Student: The target is a DUF4296 domain-containing protein from Bacteroidota: MVRICFLCLFLLSIYSCKQKTQIPSNLLDEDKMVEIITQLEITQAYFKIKSVSPDSISSTNHYQKQQFDSIFKQHNISYEAFNNSLMYYASEPNKIMEIYSQVVVSLSEQQASFH

The starting antibody Fv, numbered sequentially along each chain, is: VH: EVKLEESGGGLVQPGGSMKLSCAASGFIVGYAVMDWVRQSPEKGLEWVAEIAQKALGNAIHYAESVKGRFTVSRDDSKSSVYLQMNSLRAEDTGIYYCSGNFFAYWGQGTLVTVSA VL: QVVLTQSPGIMSASPGEKVTITCSASSSLNAVYWFQQKPGTSPKLWIYSTSNLASGVPARFRGSGSGTSYSLTISRMEAEDAATYYCQQMAVEVVTFGGGTKLEIK

Structure prediction before any mutation:
Amino acid sequence: MVRICFLCLFLLSIYSCKQKTQIPSNLLDEDKMVEIITQLEITQAYFKIKSVSPDSISSTNHYQKQQFDSIFKQHNISYEAFNNSLMYYASEPNKIMEIYSQVVVSLSEQQASFH
Amino acid sequence: EVKLEESGGGLVQPGGSMKLSCAASGFIVGYAVMDWVRQSPEKGLEWVAEIAQKALGNAIHYAESVKGRFTVSRDDSKSSVYLQMNSLRAEDTGIYYCSGNFFAYWGQGTLVTVSA
Amino acid sequence: QVVLTQSPGIMSASPGEKVTITCSASSSLNAVYWFQQKPGTSPKLWIYSTSNLASGVPARFRGSGSGTSYSLTISRMEAEDAATYYCQQMAVEVVTFGGGTKLEIK
């Protein structure tokens, strides 16, 4: 579910924002994008599994946001810098497909540990 | 094949300290959520601590009954998870299991006895 | 936070008998997990996310439920099903197990 929602939101962004895209001054390279997206996906899956009770939804969302912020901090970037890079790669269909192909491989290696 | 093997249990006096080890093989330990669970006749299965995947910054959580006394850690280069137990009490007596990947994997357990 | 109460604590069943073990939560949950444990062995993941059988679990087992009420059902008791069964929930800061149900063969 989490991956489907993330992929759906990404695809909608591409279709909605299909315009000439400037190269960001702080463009993240493709390997960095793969690393960050993989971490974001694993984080979403973790909190999906840990979302056990409606009474805990507010605290679960709070922890999830803190983890997303921590990921960006670890990479010394802002959400805006990441998003600008993502929008640029999304305007380049071959590049975004390569990035997500590598993300799927990375997730598959780690998802062998989910039951 | 996945294996988890706990070690380091034994007899310890109240107030003492003990370090448990969990050696993992067949998966990358940093890619899995790893948990410690203990079992006693009085309380059944009782969750103790968790260290999340590396991708989550190795986020750590403890049961209230052990918070401040126990410390969980992970060493990916040794494929191991540890539980440092300090200020041990009689109620900490039990079999301690290492569990991985949202409780899909379990070791055979190591007995910890806290007795005068 | 969440308390899981299993019922019954102990029960016996004859071969071929239908068995139902319940897990009641103090507040609504999205899912529970079930573990089987035989004497002298570690727990095994038996049913995950309420209704999915773990690998190698016989088809006579079924998990069901929602909200505050969950159950594990064995359609026809077999001698090898004698074990203790635990329900569990996972939250971000805490994992909770039920008290267990010891199932014996008559």

All structures here are modeled, so every effect on binding is a prediction rather than a measurement.

Is heavy-chain Leu56→Lys good or bad for binding?

Tutor: Very bad, by prediction. In CDR-H2, the leucine nestles against the target's Ile42, Thr43, Tyr46, Phe47 and Gln67. With lysine, no reliable model of the complex emerges. This largely hydrophobic patch probably cannot compensate a charged group for the water it sheds.

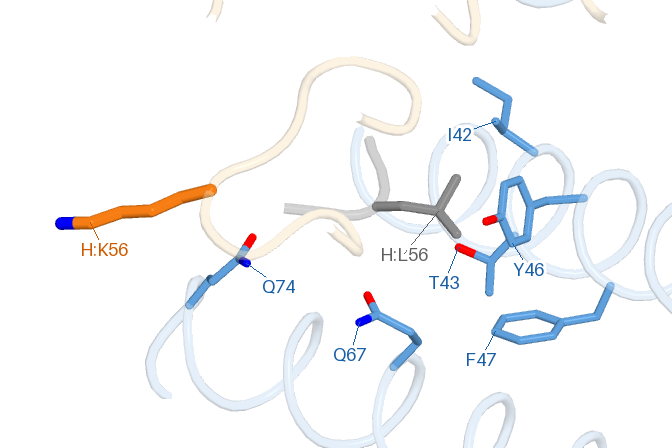
Heavy-chain Leu56→Lys is overlaid on the parent's pose, with the old side chain gray, the new one orange, and target residues including Ile42, Tyr46 and Phe47 blue. Here and below, any dashes link polar atoms that lie close in one sampled model; some don't hold up in repeat predictions, and the text doesn't count them.

Student: Is light-chain Asn30→Ser predicted to strengthen or weaken binding?

Tutor: Neither; predicted binding stays about the same, and the parent sequence stands. This CDR-L1 asparagine hydrogen-bonds to the backbones of target Ser51 and Val52 and rests against Val52. Serine keeps a bond to the Val52 backbone, which apparently suffices.

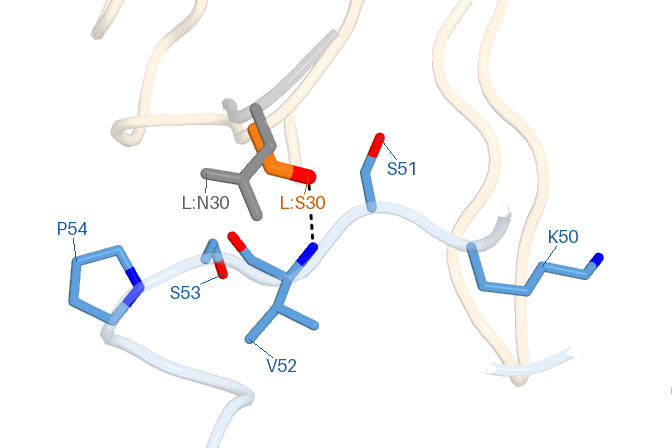
Light-chain Asn30→Ser is shown beside target Ser51, Val52 and Ser53.

Student: Would you keep heavy-chain Asn101→Asp or drop it?

Tutor: Keep it; predicted binding improves, and this becomes the parent sequence. The CDR-H3 residue lies against target Phe114 both before and after. Aspartate adds a negative charge while preserving the shape, but the contacts don't explain the gain.

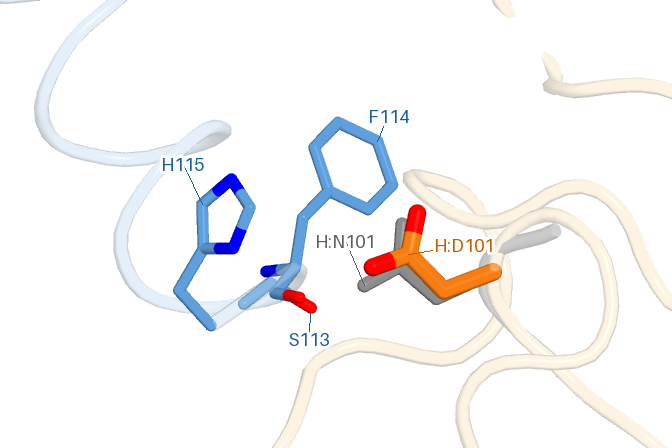
Heavy-chain Asn101→Asp appears with target Ser113, Phe114 and His115.

Student: Does the variant with heavy-chain Ile28→Trp and Asp101→Glu bind more tightly or more loosely than the parent sequence?

Tutor: More loosely, as modeled, so both changes go. In CDR-H1, Ile28's backbone hydrogen bond to target Ser113 gives way to tryptophan packing. Glu101 still meets target Phe114, and light-chain Met90 and Ala91 gain contacts with target Lys50 and Val52, respectively. Either the lost bond or the longer acid could be responsible.

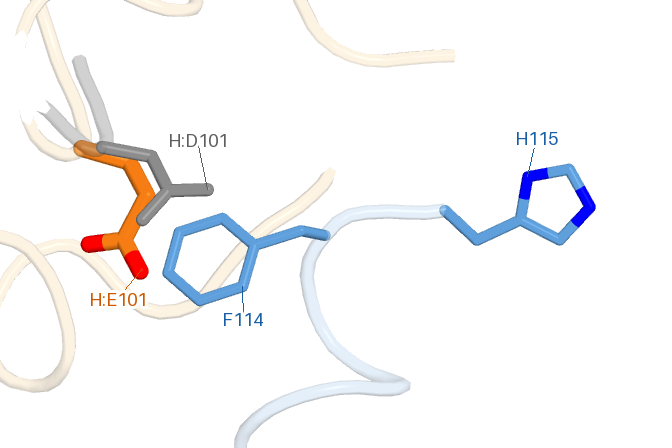
Heavy-chain Asp101→Glu is drawn with target Phe114 and His115.

Student: Will heavy-chain Tyr105→Ile let the binder engage the target more strongly?

Tutor: No, it is predicted to engage far less strongly. This CDR-H3 tyrosine leans on target Phe114, and the isoleucine variant cannot be placed with confidence. A branched aliphatic group may be a poor substitute where aromatic rings meet, so tyrosine stays.

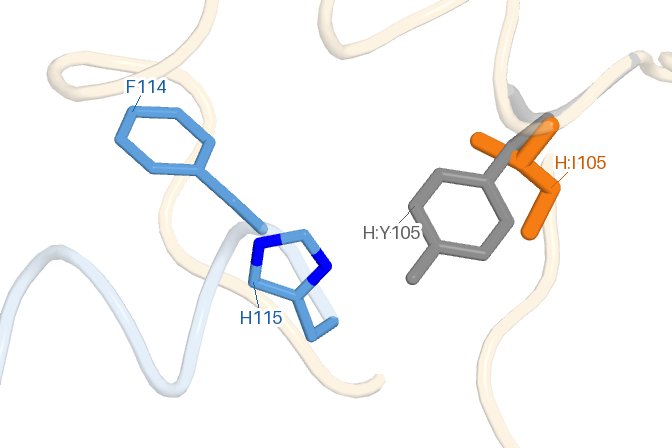
Heavy-chain Tyr105→Ile is overlaid on the parent's pose near target Phe114 and His115.

Student: Are light-chain Ser28→Lys and Val92→Phe together good or bad for binding?

Tutor: Bad, the prediction says, and neither is kept. Ser28 only grazes the target's Val52–Pro54 loop, whereas Lys28 bonds through its backbone to target Ser53. In CDR-L3, Phe92 retains valine's contacts with target Phe47 and Tyr63, adding Tyr46 and a backbone bond to Lys50. However, light-chain Glu93 loses its hydrogen bond and packing with target Tyr63. That loss may outweigh the gains, though neither change can be blamed alone.

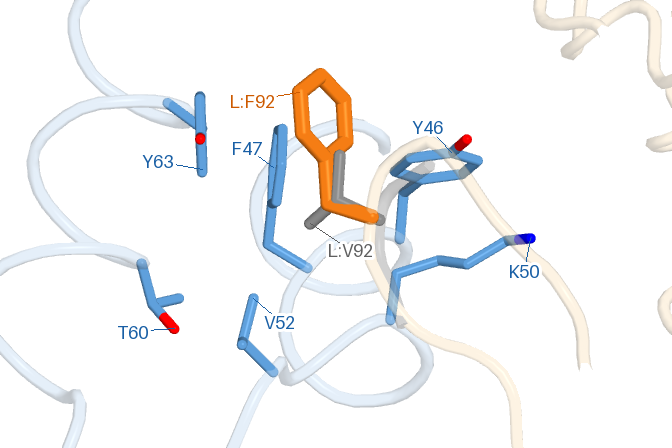
Light-chain Val92→Phe is shown among target Tyr46, Phe47, Lys50 and Tyr63.

Student: Are heavy-chain Gln53→Met and light-chain Met90→Gln predicted to strengthen or weaken binding?

Tutor: They are predicted to weaken it, so the parent sequence stands. In CDR-H2, methionine turns glancing contacts with target Ile42 and Tyr46 into closer packing. Light-chain position 90 only brushes target Ile49 and Lys50 with either residue. These contacts leave the decline unexplained.

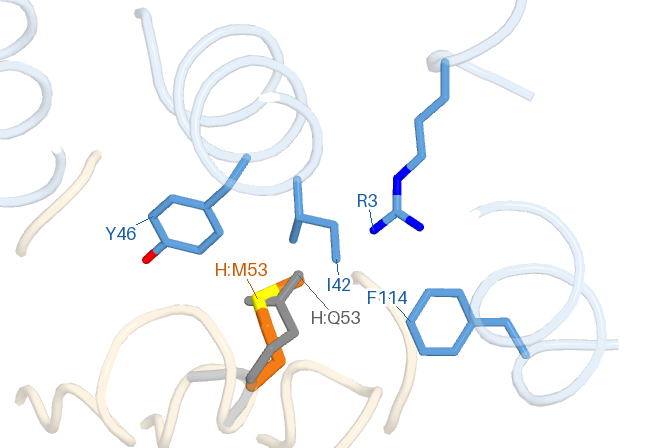
Heavy-chain Gln53→Met appears with target Ile42, Tyr46 and Phe114.

Student: Would you keep or drop light-chain Leu29→Phe?

Tutor: Either way; computed binding hardly shifts, so leucine stays. It skims target Val52 and Ser53, while phenylalanine settles against Ser51. A small polar serine probably offers the ring little hydrophobic surface.

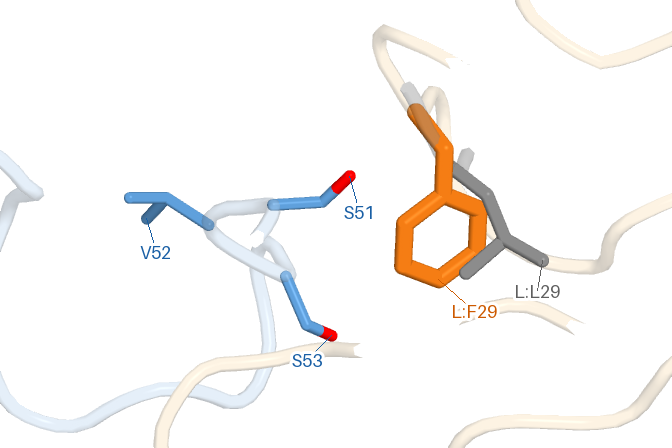
Light-chain Leu29→Phe is drawn beside target Ser51, Val52 and Ser53.

Student: Does heavy-chain Tyr31→Ile make binding tighter or looser?

Tutor: Much looser, by prediction, and it is dropped. The CDR-H1 tyrosine spans target Gln110, Ser113 and Phe114, while isoleucine reaches only Gln110. Heavy-chain Leu56 gains contact with target Phe47, without rescuing the variant. A branched, wholly nonpolar side chain may suit this partly polar site poorly.

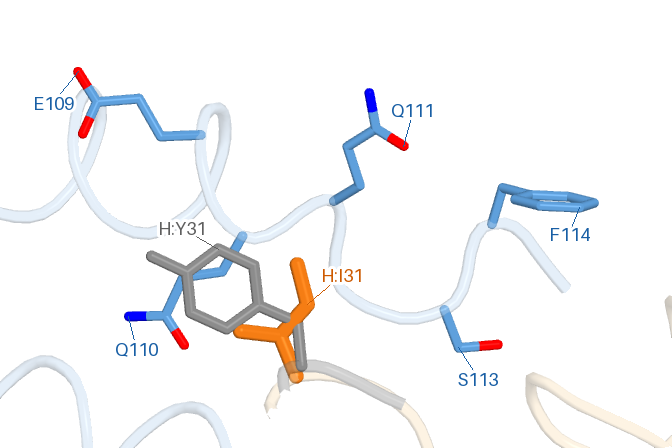
Heavy-chain Tyr31→Ile is shown with target Gln110, Ser113 and Phe114.

Student: Will heavy-chain Gly57→Ile let the binder engage more strongly?

Tutor: Yes, more strongly in the model, making this the parent sequence. Glycine scarcely reaches target Gln67. Isoleucine bonds to it through the backbone and lays its side chain against target Ser70 and Ile71, apparently covering unused helical surface. Nearby in CDR-H2, Gln53 gains packing with target Ile42, and Ala55 a backbone hydrogen bond to target Gln39.

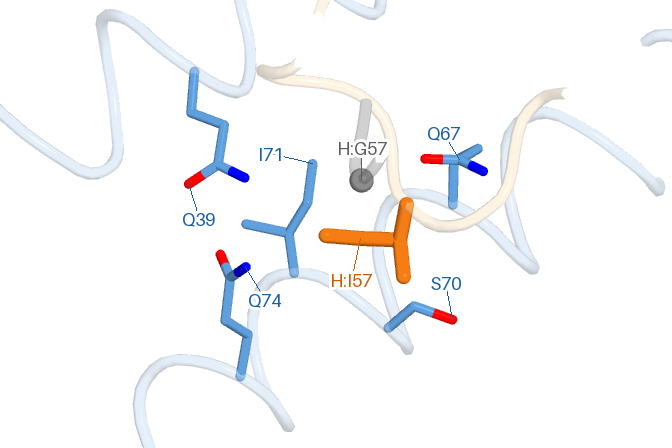
Heavy-chain Gly57→Ile appears with target Gln67, Ser70 and Ile71.

Student: Good or bad for binding: heavy-chain Phe27→Trp with light-chain Tyr33→Lys?

Tutor: Bad, as computed, so both are discarded. Phe27 makes a backbone bond with target Ser113 and touches Phe114, but the variant binds in a different pose, with tryptophan against target His62. Light-chain Tyr33 grazes target Ile49, while lysine contacts Ser51 and hydrogen-bonds to Ser53 and the Val52 backbone. The new bonds seem not to repay losing the original arrangement, whichever change drives the move.

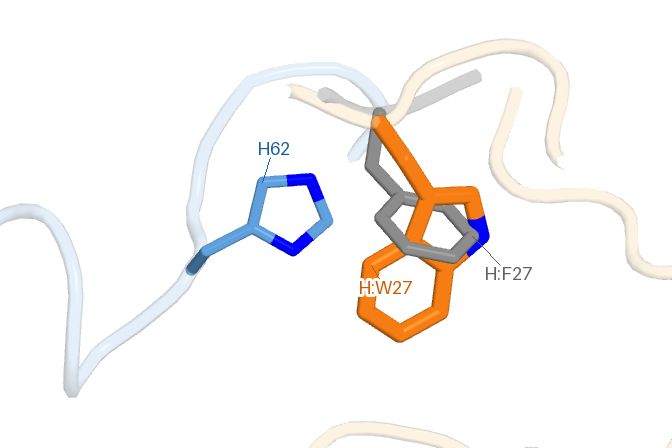
Heavy-chain Phe27→Trp is shown near target His62, with the parent overlaid on the variant's pose.

Student: Is heavy-chain Leu56→Ser expected to strengthen or weaken binding?

Tutor: It is expected to weaken it greatly, so leucine stays. Serine hydrogen-bonds to target Thr43 and, through its backbone, Gln67, but gives up leucine's packing against those residues and Tyr46. Heavy-chain Ile57 also loses its bond to target Gln67, although it and heavy-chain Glu50 gain packing. Together with the lysine result, this suggests that position 56 needs hydrophobic bulk.

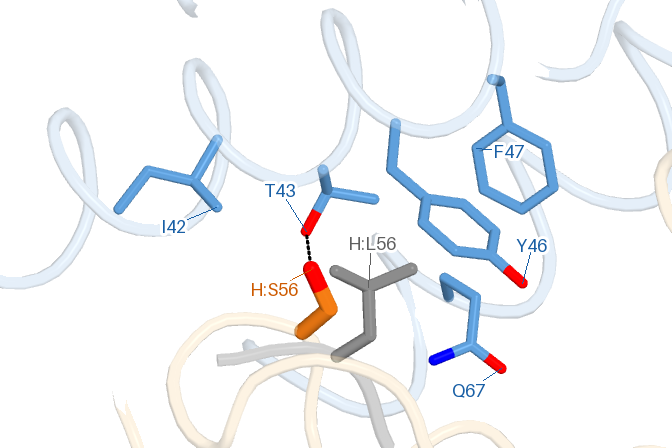
Heavy-chain Leu56→Ser is drawn with target Thr43, Tyr46 and Gln67.

Student: Would you keep or drop heavy-chain Tyr31→Lys?

Tutor: Either way; predicted binding is similar, and tyrosine remains. In this parent sequence it contacts target Gln110 and Ser113, while lysine keeps only Gln110. Isoleucine does that too, so lost contact alone hardly explains its penalty. Lysine's flexibility and polar tip may help, though the two variants have different parents.

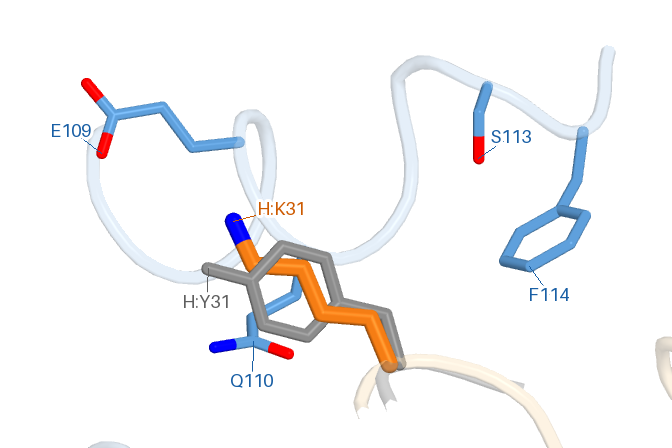
Heavy-chain Tyr31→Lys appears beside target Glu109, Gln110 and Ser113.

Student: Does the light-chain Leu29→Tyr variant bind more tightly or more loosely?

Tutor: Far more loosely, by prediction, and it is dropped. Both residues merely brush the target loop around Val52, yet the pose shifts. Heavy-chain Ala55 loses its bond to target Gln39 and its contact with Ile42, and light-chain Asn30 loses its bond to target Ser51. Since phenylalanine is tolerated in an earlier parent, the extra hydroxyl may be hard to accommodate.

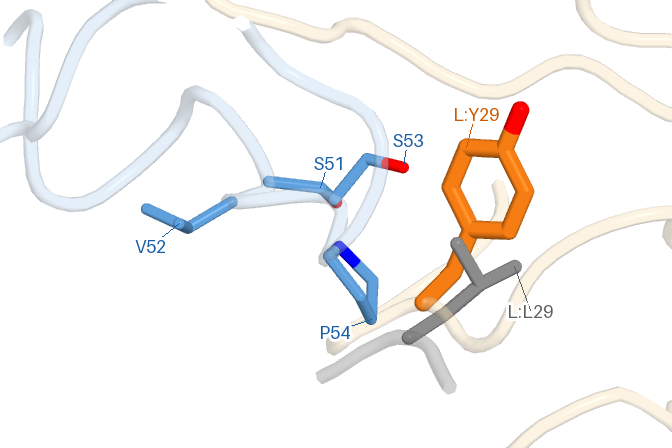
Light-chain Leu29→Tyr is shown along target Ser51 through Pro54.

Student: Will heavy-chain Ala55→Tyr give stronger engagement?

Tutor: No, predicted engagement is far weaker, so alanine stays. It fits against target Ile42 with its backbone bonded to Gln39, whereas tyrosine yields no dependable pose. The loop probably runs too close to the helix to admit a large ring.

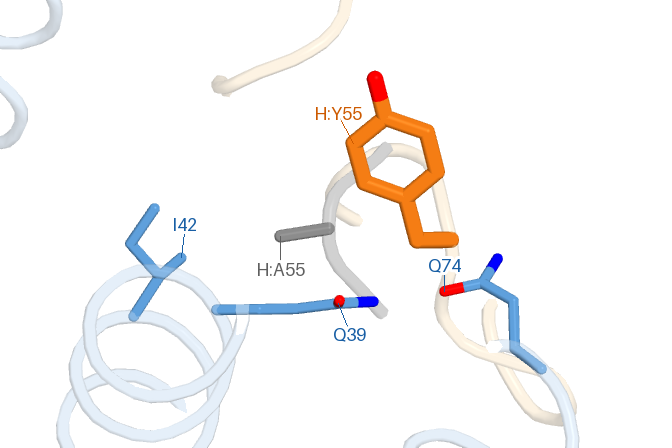
Heavy-chain Ala55→Tyr is overlaid on the parent's pose near target Gln39, Ile42 and Gln74.

Student: Is light-chain Asn30→Glu good or bad for binding?

Tutor: Very bad, as modeled, and it isn't kept. Asparagine touches and hydrogen-bonds to target Ser51 and Val52, while glutamate leaves the binder's placement uncertain. Neutral serine is tolerated, so the trouble may be a negative charge near the loop's backbone carbonyls.

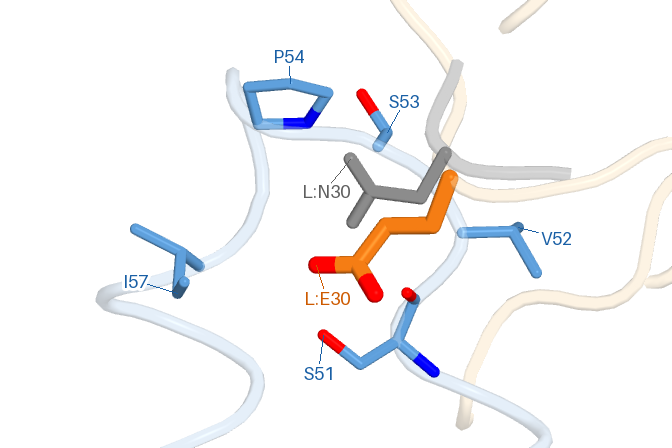
Light-chain Asn30→Glu is overlaid on the parent's pose beside target Ser51, Val52 and Ser53.

Student: Are light-chain Asn30→Tyr and Gln89→Leu predicted to strengthen or weaken binding?

Tutor: They are predicted to strengthen it, and both join the parent sequence. Tyr30 gives up the bond to target Ser51, keeps the backbone bond with Val52, and spreads across Val52, Ser53, Pro54 and Ile57. In CDR-L3, Leu89 presses against target Val52, which glutamine hardly reaches. Both plausibly bury more nonpolar surface, but their contributions can't be separated.

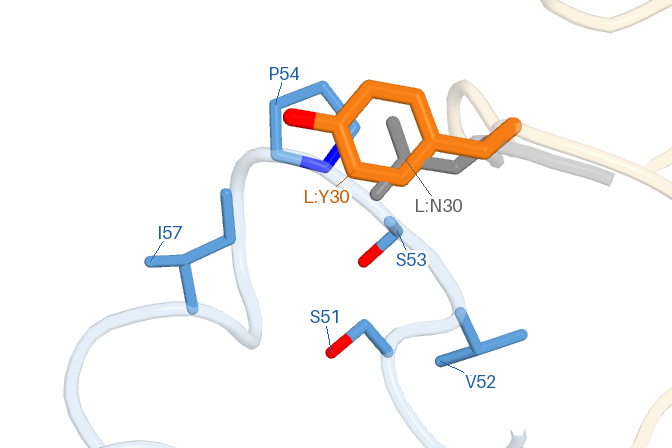
Light-chain Asn30→Tyr appears with target Val52, Ser53, Pro54 and Ile57.

Student: Would you keep or drop heavy-chain Tyr31→Asn with light-chain Ala31→Thr?

Tutor: Either way; expected binding is about level, so the parent sequence stands. Asparagine retains contact with target Gln110 and replaces tyrosine's packing against Ser113 with a hydrogen bond. Threonine, like alanine, just grazes target Val52. Elsewhere, light-chain Val92 gains target Lys50, while heavy-chain Val2 and Gln53 lose target Phe114 and Ile42, respectively. These effects may roughly cancel.

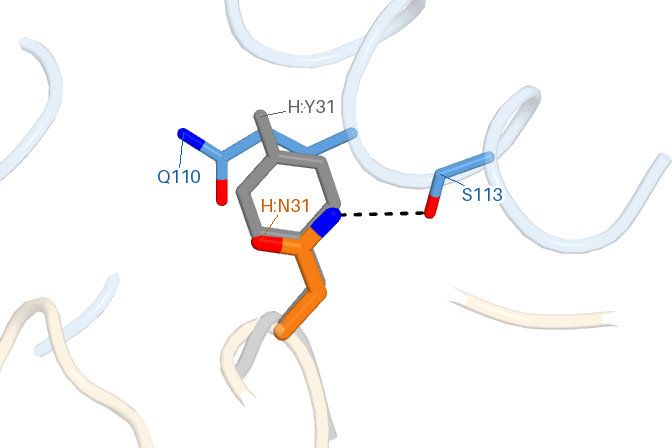
Heavy-chain Tyr31→Asn is drawn with target Gln110 and Ser113.

Student: Which design comes out best overall?

Tutor: The one carrying heavy-chain Gly57→Ile and Asn101→Asp with light-chain Asn30→Tyr and Gln89→Leu. It is predicted to bind far better than the starting antibody, and its sequence is: VH: EVKLEESGGGLVQPGGSMKLSCAASGFIVGYAVMDWVRQSPEKGLEWVAEIAQKALINAIHYAESVKGRFTVSRDDSKSSVYLQMNSLRAEDTGIYYCSGDFFAYWGQGTLVTVSA VL: QVVLTQSPGIMSASPGEKVTITCSASSSLYAVYWFQQKPGTSPKLWIYSTSNLASGVPARFRGSGSGTSYSLTISRMEAEDAATYYCQLMAVEVVTFGGGTKLEIK

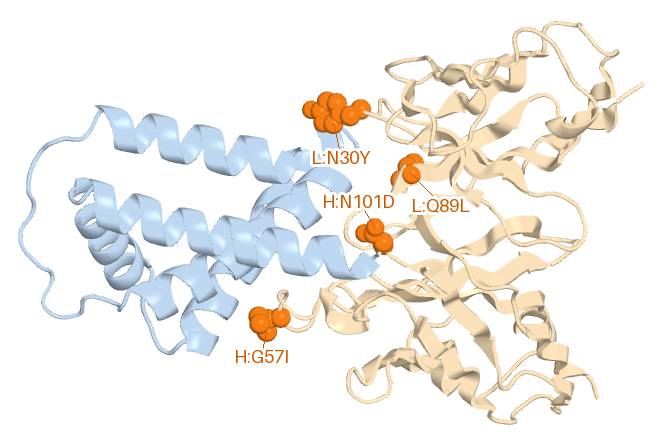
The whole final complex shows the target in pale blue and the binder in pale orange, with side chains that differ from the start as orange spheres.

Student: What does this target want from a binder?

Tutor: The predictions favor close packing in three regions. Against the target helices bearing Tyr46 and Ile71, they favor a small residue at heavy-chain 55 and hydrophobic ones at 56 and 57. Alongside, heavy-chain Glu50 bonds to target Tyr46 and Lys50, and light-chain Glu93 to target Tyr63, though neither glutamate is tested directly.

Around target Gln110 to Phe114, they favor heavy-chain Asp101 and aromatic Tyr105, with Phe27 left in place. Heavy-chain 31 appears to accept side chains with a polar end.

At the target's Val52 loop, they favor an uncharged light-chain 30 that preserves the backbone bond, best of all tyrosine paired with light-chain Leu89.

They argue against lysine or serine at heavy-chain 56, bulk at 55, isoleucine at 31 or 105, glutamate at light-chain 30 and tyrosine at light-chain 29. New contacts are no assurance of better predicted binding when they cost established packing or move the pose.